Mutating an antibody Fv against a Pectinidae NTR domain-containing protein

The target is an NTR domain-containing protein from Pectinidae, possibly a single domain of it: MALDNYALVYLILATICIQHTLACSCMWAPNFPDRYCSSGFVFRGNVLSETIDQKGNFGFEDKYVYTVEVNKVYKSTELAEEKVSGNNTVQLETPKYGSLCGKPLMPDTEYLISVTPYMIARESKVMGINMCAWIEEYHHVPQADKQALDDEVECGFD

The starting Fv, with heavy and light chains each numbered sequentially: VH: QVQLKQSGPGLVQPSQSLSITCTVSGFSLTGPFTHWVRQSPGKGLEWLGLIFYKRYAQYSPAFISRLSISEDNSKSQVFFKMNSLQADDTAIYFCARPPNEEFGQDFAYWGQGTSVTVSS VL: DIVMTQSQKFMSTTVGDRVSITCKASQNVESFLAWYQQKPGQSPKLLIYSASNRNTGVPDRFTGSGSGTDFTLTISNMQSEDLADYFCQQYTPFAPPTFGGGTKLEIK

Predicted structure:
């Protein structure tokens, strides 16, 4: 099997292009205190439902919208609390596609969820999440991190 | 009230680095994040990046390979460094912040600007 | 990136006029829209946030309107101190903030 120079160049260019479209560039806080301290809203919740907010043009702007039951709040702001409904639920949105850093959630699953502060917008009743947020299925969260969350984390700057 | 005061050099040689310090006063340490924006005749206003906790930053994709934002919260200072400057990096560089107790990306507070010329 | 377009680069006006400056987003930005005023040698000044809310200290002759993709900044009863550049900015949470190219108000 032989590839000519043009076929090889196209394969290389296609691979580079695919890597660019699949890359979601995040600066992650690697340890627990920094993950918690850099967030605006940190809670444990159960995903009740999923809908799709469609833009009607086959656009990549479609988002999943989740209704999540709030089981416990570990960190909040006044603005985040305003988005908690009377039924103790919140709505979270995320891009449908991973190429836009979307973070789909599974129904009937309890997660530890962090929300980046600028994703808690006064302009919206729905908070945003993406791949760069700290989100894990709660039973996968290390026990040490669960204990630290319950012990009220101290956030130092420096 | 809230003030952002900038310092740094105004003239930079090609391929050199630019360093600007933004000193922030009159706000809570747990408040809004600090952003960097530049303004040039050819491209207008461009968002460059932000820093949101200690050393954790987000950068515009166009600048991520040569931009570094850091802070020293004990001195209320944010540091901007951009490498490999070229002529089209000639611009006024600003630090900017959202309103206090807001985390939006609408900028209520701006530094006075640092005019940077990249000479040939 | 979300492209913000201000099709009017320059507008001539006189004191007392009603001036409308338009801004169009390349995709739906909901109400995540700000307007800025900038005078020569000065930093931008936030006028409007959330598409229609005046920032503290902004005179009520400045009005923001629109949502989605089409936005307007209106200056009623234009004053001489309102001569400046005006630009819009989108700040949707899922995309980098981007700015319009600006509209310069000039006196006839």
């Amino acid at each position: 099997m032989a590839l000519d120079n043009y076929a090889l160049v196209y394969l290389i260019l296609a691979t580079i292009c695919i890597q660019h479209t699949l890359a979601c560039s995040c600066m992650w806080a690697p340890n627990f205190p920094d993950r918690y301290c850099s967030s605006g809203f940190v809670f444990r919740g159960n995903v009740l439902s999923e809908t799709i907010d469609q833009k009607g043009n086959f656009g990549f702007e479609d988002k999943y919208v989740y209704t999540v039951e709030v089981n416990k709040v570990y960190k909040s702001t006044e603005l985040a609390e305003e988005k908690v409904s009377g039924n103790n639920t919140v709505q979270l949105e995320t891009p449908k596609y991973g190429s836009l850093c979307g973070k789909p959630l599974m129904p009937d699953t309890e997660y530890l969820i962090s929300v980046t502060p600028y994703m808690i917008a006064r302009e919206s009743k729905v908070m945003g999440i993406n791949m760069c947020a700290w989100i894990e299925e709660y039973h996968h969260v290390p026990q040490a991190d669960k204990q630290a969350l319950d012990d009220e984390v101290e956030c130092g700057f420096d | 009230q809230v003030q952002l005061k900038q310092s740094g050099p105004g003239l930079v040689q090609p391929s050199q680095s630019l360093s600007i310090t933004c000193t922030v006063s009159g706000f809570s340490l747990t408040g809004p994040f600090t952003h960097w924006v530049r303004q040039s005749p050819g491209k207008g206003l461009e968002w460059l990046g932000l820093i949101f906790y200690k050393r954790y930053a987000q950068y515009s994709p166009a600048f991520i390979s040569r931009l570094s934002i850091s802070e020293d919260n004990s001195k209320s200072q944010v540091f901007f460094k951009m490498n490999s400057l070229q002529a089209d990096d000639t611009a006024i560089y600003f630090c900017a912040r959202p309103p206090n107790e807001e985390f939006g990306q609408d900028f209520a507070y701006w530094g006075q600007g640092t005019s940077v010329t990249v000479s040939s | 990136d979300i492209v913000m377009t201000q099709s009017q680069k320059f507008m001539s006006t006189t004191v007392g006029d009603r001036v409308s400056i338009t801004c169009k987003a390349s995709q739906n930005v909901e109400s995540f829209l700000a307007w800025y005023q900038q005078k020569p040698g000065q930093s931008p000044k936030l006028l409007i946030y959330s598409a229609s809310n005046r920032n503290t200290g902004v005179p009520d002759r400045f009005t923001g309107s629109g949502s989605g993709t089409d936005f307007t900044l209106t200056i009623s009863n234009m004053q001489s101190e309102d001569l400046a550049d005006y630009f819009c900015q989108q700040y949707t949470p899922f995309a980098p903030p981007t700015f319009g190219g600006g509209t310069k108000l000039e006196i006839k």

All structures and outcomes here are computed predictions, and none has been tested by experiment.

1. Heavy P99K replaces a CDR-H3 proline that only grazes target Arg122. In this mutant, the predicted interaction with the target is greatly weakened. Lys99 finds no steady partner, heavy Tyr53 loses its hydrogen bond to the backbone of target Gly156, and heavy Gln105 leaves target Tyr118. The proline may hold the loop in shape, and a positive charge near Arg122 is probably unwelcome too.

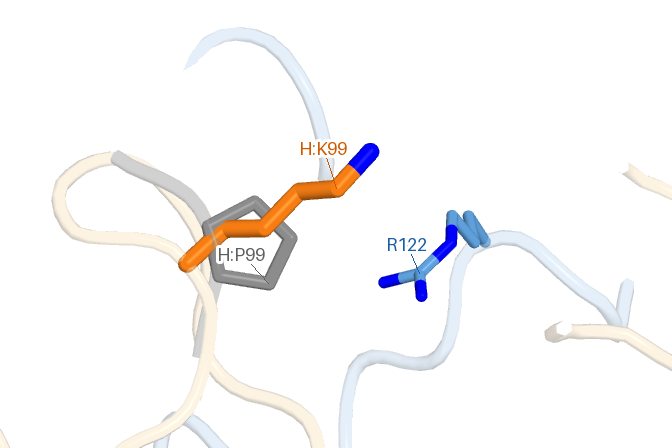
Heavy P99K beside target Arg122, with the old side chain gray, the new one orange and the target's residues blue. The close-ups each come from a single predicted structure, whose polar contacts are dashed; the text follows the consensus of the predictions, so the two can differ.

2. Heavy R55T/F103L changes a CDR-H2 arginine that brushes target Met27 and Asp34, and a CDR-H3 phenylalanine resting on target Pro117. The pair appears neutral for predicted binding. Thr55 makes no lasting contact, and Leu103 lies against target Arg122. Heavy Phe52 picks up target Tyr118, while heavy Tyr53 loses its backbone hydrogen bond. Neither original side chain seems essential, though gains and losses could be cancelling.

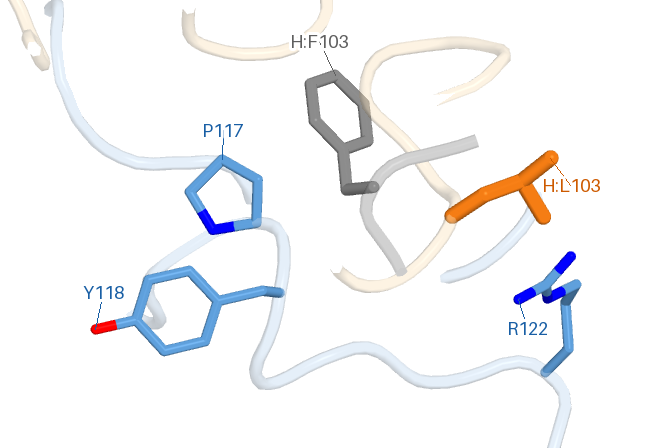
Heavy F103L with target Pro117, Tyr118 and Arg122.

3. Heavy K54R/light Y49G alters a CDR-H2 lysine that forms a salt bridge with target Asp34 and touches Asp158, along with a framework tyrosine lying against target Arg122. The combination sharply weakens predicted affinity. The mutant has no reliable pose from which to read contacts. Arginine keeps the charge whereas glycine removes a whole ring, so I suspect the light-chain mutation, but the two are not tested apart.

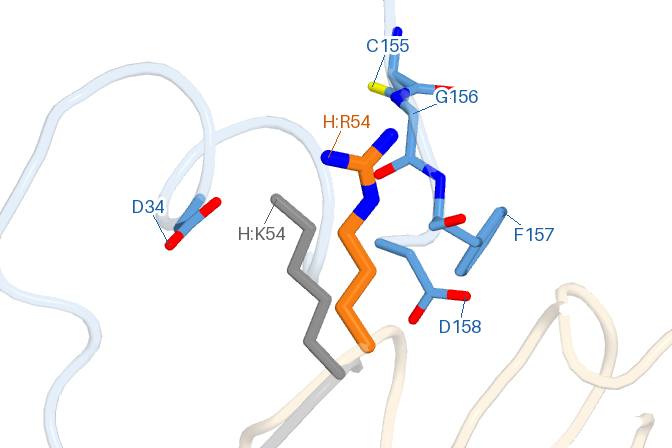
Heavy K54R overlaid on the earlier design's pose, with target Asp34 and Cys155 through Asp158.

4. Heavy Y56Q replaces a CDR-H2 tyrosine that contacts target Ala29, Pro30 and Asp34 and hydrogen-bonds to the last. Predicted affinity stands about level with that of the running best. Gln56 keeps Ala29 and hydrogen-bonds to target Ser38, and heavy Phe52 gains target Tyr118. The ring appears dispensable, with one polar contact perhaps standing in for another.

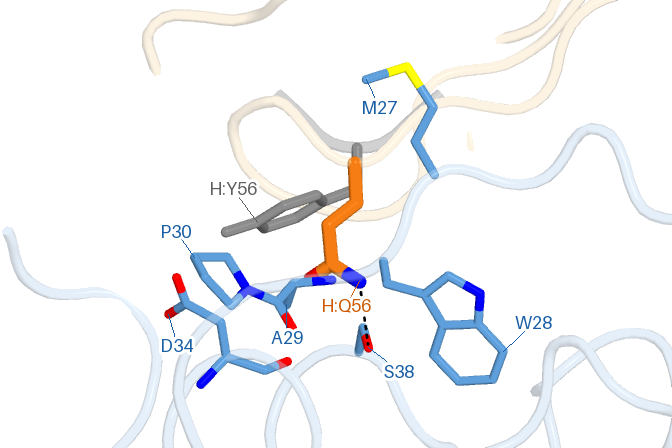
Heavy Y56Q with target Met27 through Pro30, Asp34 and Ser38.

5. Heavy D106Y changes a CDR-H3 aspartate that forms a salt bridge with target Arg122 but also sits near the like charge of target Glu123. Think of it as a neutral mutation for predicted binding. Tyr106 has no consistent target contact, and heavy Phe52 now reaches target Trp28. Losing an attraction and a repulsion together plausibly comes out even.

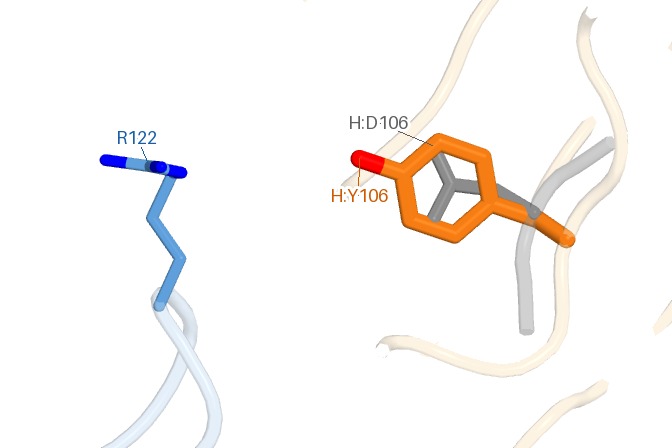
Heavy D106Y with target Arg122.

6. Heavy Y59G/light F32W removes a CDR-H2 ring from target Met27 and enlarges a CDR-L1 ring that sits against target Ala121 and Glu123. The modelled interaction is much weaker in this mutant, and the complex cannot be placed with confidence. Glycine may loosen CDR-H2, or tryptophan may crowd the target loop, and either could be responsible.

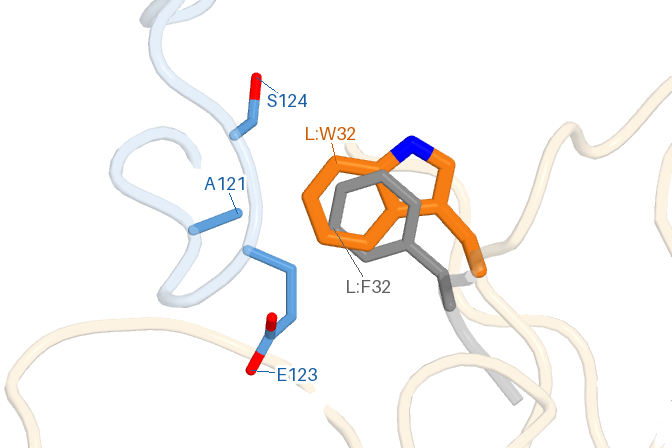
Light F32W with target Ala121, Glu123 and Ser124.

7. Light Y91N shortens a CDR-L3 tyrosine that both lies against target Glu123 and hydrogen-bonds to it. The mutation appears to compromise predicted binding severely, leaving no dependable pose. Asparagine can donate a hydrogen bond, but it probably lacks the reach and the flat packing surface that tyrosine brings to this glutamate.

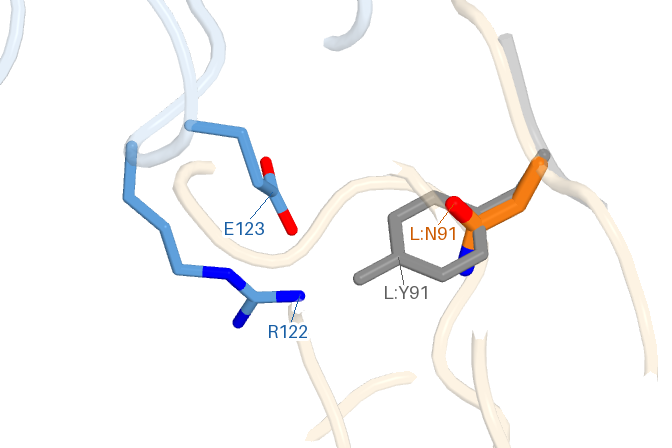
Light Y91N overlaid on the earlier design's pose, with target Arg122 and Glu123.

8. Heavy E102R reverses the charge of a CDR-H3 glutamate that runs alongside target Arg122 and forms a salt bridge with it. This greatly weakens computed affinity, and the binding mode becomes uncertain. The likely cause is that an ion pair gives way to repulsion between arginines, a harsher change than simply removing a charge, as at heavy 106.

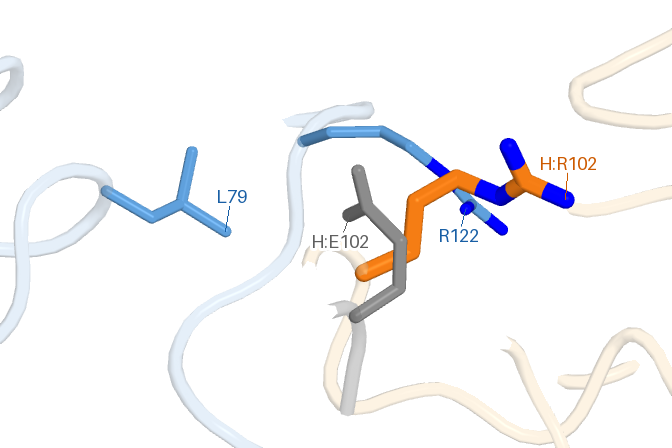
Heavy E102R overlaid on the earlier design's pose, with target Leu79 and Arg122.

9. Heavy R55Y/light P93L changes the arginine at the edge of target Met27 and Asp34, and a CDR-L3 proline resting on target Met119. Predicted affinity stands above that of the running best, and both mutations are carried forward. Tyr55 only skims Met27, while Leu93 stays on Met119. Leucine may fit the methionine more snugly, but the contacts change too little to explain the gain or assign it to either mutation.

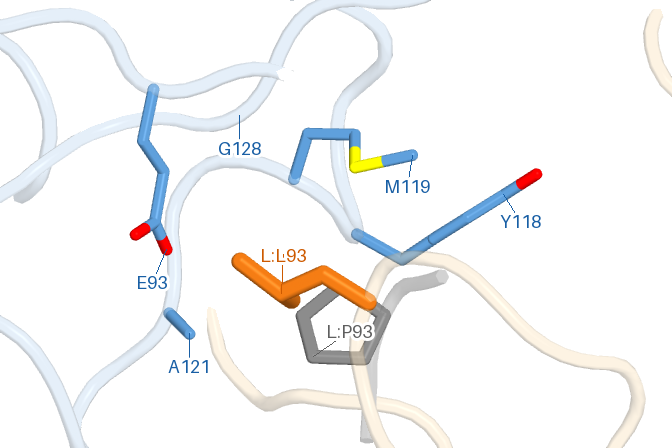
Light P93L with target Glu93, Tyr118, Met119, Ala121 and Gly128.

10. Heavy L29N/light Y91E makes polar a CDR-H1 leucine that touches target Phe157, and puts an acid in place of the tyrosine bonded to target Glu123. Think of this as a major downgrade to predicted binding, with no trustworthy pose. Glu91 would face a like charge without the ring that Asn91 also lacked, and Asn29 would suit a phenylalanine poorly. Position 91 could account for the loss, so the cost at heavy 29 is unknown.

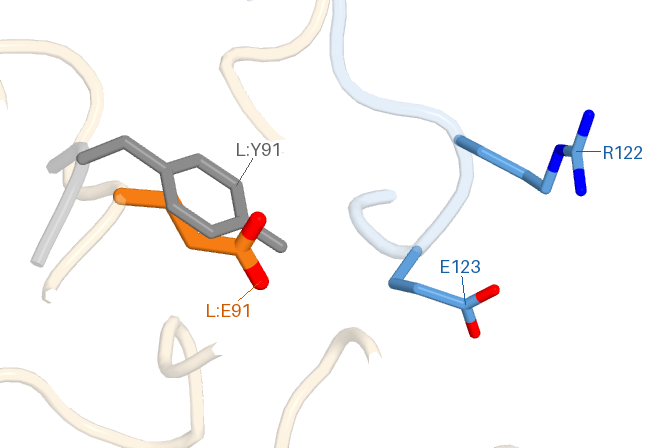
Light Y91E with target Arg122 and Glu123.

11. Heavy Y53I/light F94R replaces two aromatics. Tyr53, in CDR-H2, contacts target Asp34 and Cys37 and hydrogen-bonds to the Gly156 backbone. Phe94, in CDR-L3, nestles among target Lys63, Glu93, Thr94, Pro95, Met119, Gly128 and Asn130. The predicted interaction is drastically weakened, and no convincing pose emerges. Isoleucine cannot make that hydrogen bond, and arginine would bring charge into a partly nonpolar site beside Lys63, so both are plausible causes.

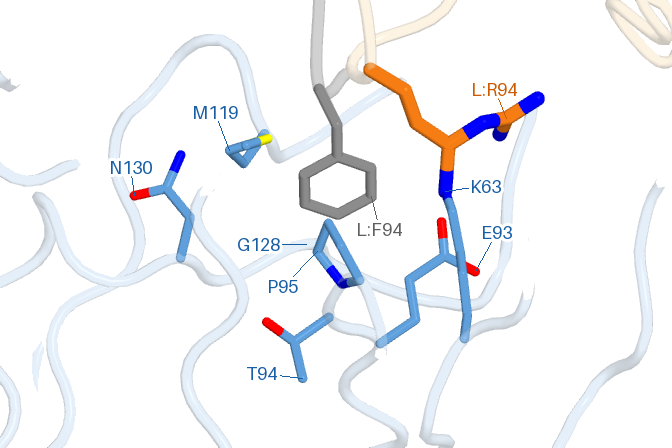
Light F94R with target Lys63, Glu93 through Pro95, Met119, Gly128 and Asn130.

12. Heavy F103I/light F94W changes a phenylalanine that has no steady target contact in the running best, and enlarges the one seated between target Lys63, Pro95 and Met119. The pair appears to compromise predicted binding. Ile103 touches target Arg122. Trp94 hydrogen-bonds to target Glu93 and reaches Ile129, but gives up Thr94 and Asn130. Heavy Phe33 also leaves target Tyr118, and light Asn28 loses a backbone hydrogen bond with target Glu61. Since leucine seemed tolerable at heavy 103, the bulkier ring may be displacing its neighbours, though neither mutation is isolated.

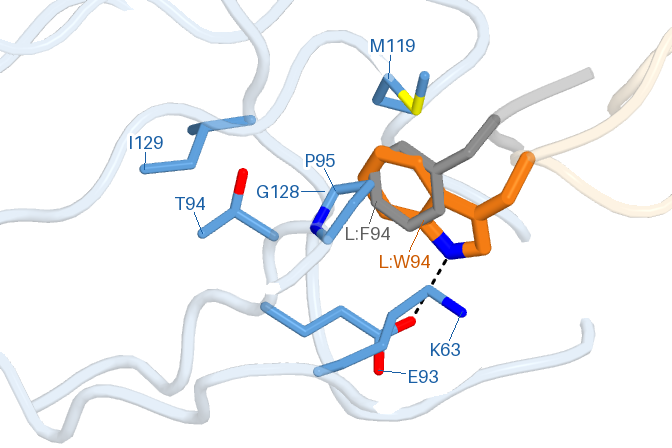
Light F94W with target Lys63, Glu93 through Pro95, Met119, Gly128 and Ile129.

13. Heavy Y56I replaces the tyrosine that now lies across target Trp28, Ala29, Pro30 and Asp34. It improves predicted affinity and joins the running best. Ile56 sits against target Ala29, Asp34 and Ser38, and heavy Tyr55 now contacts Pro30 and hydrogen-bonds to Asp34, although heavy Phe33 loses target Tyr118. A compact side chain may let Tyr55 take over the old ring's role. That fits the neutral Gln56, which had no neighbouring Tyr55 to make room for.

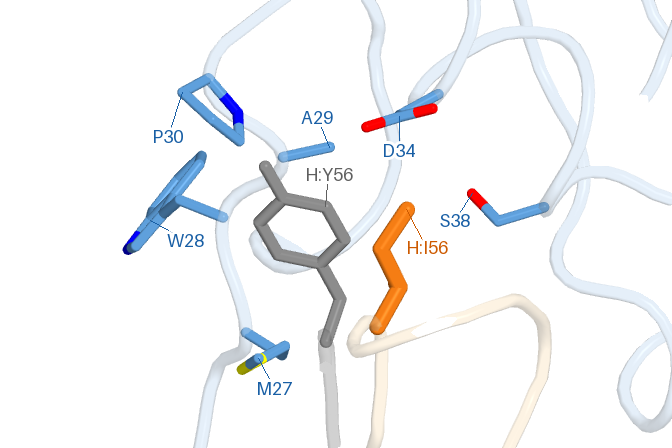
Heavy Y56I with target Met27 through Pro30, Asp34 and Ser38.

14. Light L93I swaps the leucine on target Met119 for its beta-branched isomer. Predicted affinity stands roughly level with that of the running best, which keeps its leucine. Ile93 holds Met119 and adds target Tyr118, while heavy Glu102 loses its packing against target Arg122 and light Glu30 loses a salt bridge with target Lys55. Either aliphatic shape seems to suit this spot.

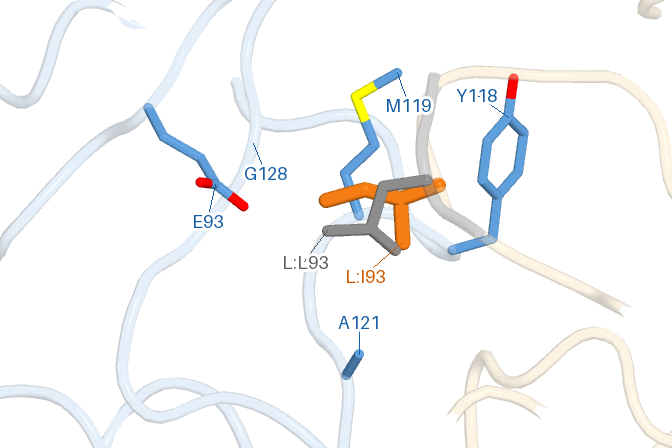
Light L93I with target Glu93, Tyr118, Met119, Ala121 and Gly128.

The best design overall carries heavy R55Y/Y56I and light P93L, and has a confidently modelled interface and better predicted binding than the start: VH: QVQLKQSGPGLVQPSQSLSITCTVSGFSLTGPFTHWVRQSPGKGLEWLGLIFYKYIAQYSPAFISRLSISEDNSKSQVFFKMNSLQADDTAIYFCARPPNEEFGQDFAYWGQGTSVTVSS VL: DIVMTQSQKFMSTTVGDRVSITCKASQNVESFLAWYQQKPGQSPKLLIYSASNRNTGVPDRFTGSGSGTDFTLTISNMQSEDLADYFCQQYTLFAPPTFGGGTKLEIK

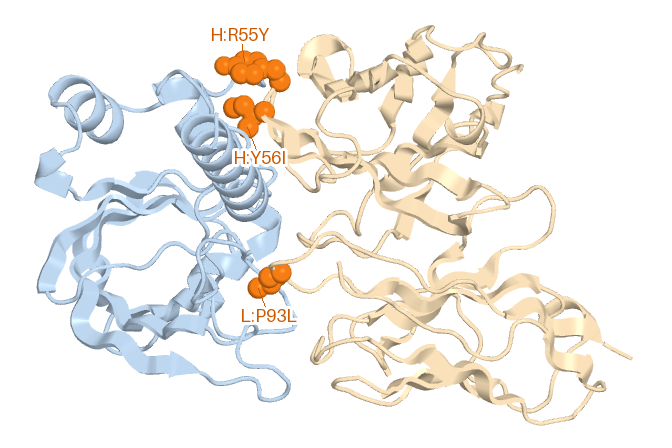
The final complex, with the target pale blue, the binder pale orange and the side chains that differ from the start as orange spheres.

The predictions favor a binder that complements the target's stretch from Pro117 to Glu123. Single mutations argue for keeping acidic heavy Glu102 against target Arg122, light Tyr91 with its ring and hydroxyl against Glu123, and proline at heavy 99. Heavy Asp106 is more negotiable. Target Met119 suits leucine or isoleucine at light 93, with phenylalanine beside it at light 94.

Around target Asp34, the predictions favor a compact isoleucine at heavy 56 next to a hydrogen-bonding tyrosine at heavy 55. Heavy Tyr53 and Lys54 supply a backbone hydrogen bond and a salt bridge, and light Phe32 and Tyr49 cover target Ala121 to Glu123. These look worth keeping, though they, like light Phe94, were mutated only in pairs. The clearest things to avoid are positive charge near target Arg122 and a short or acidic residue at light 91. More tentatively, avoid replacing contacting aromatics with glycine or enlarging light 32 or 94 to tryptophan.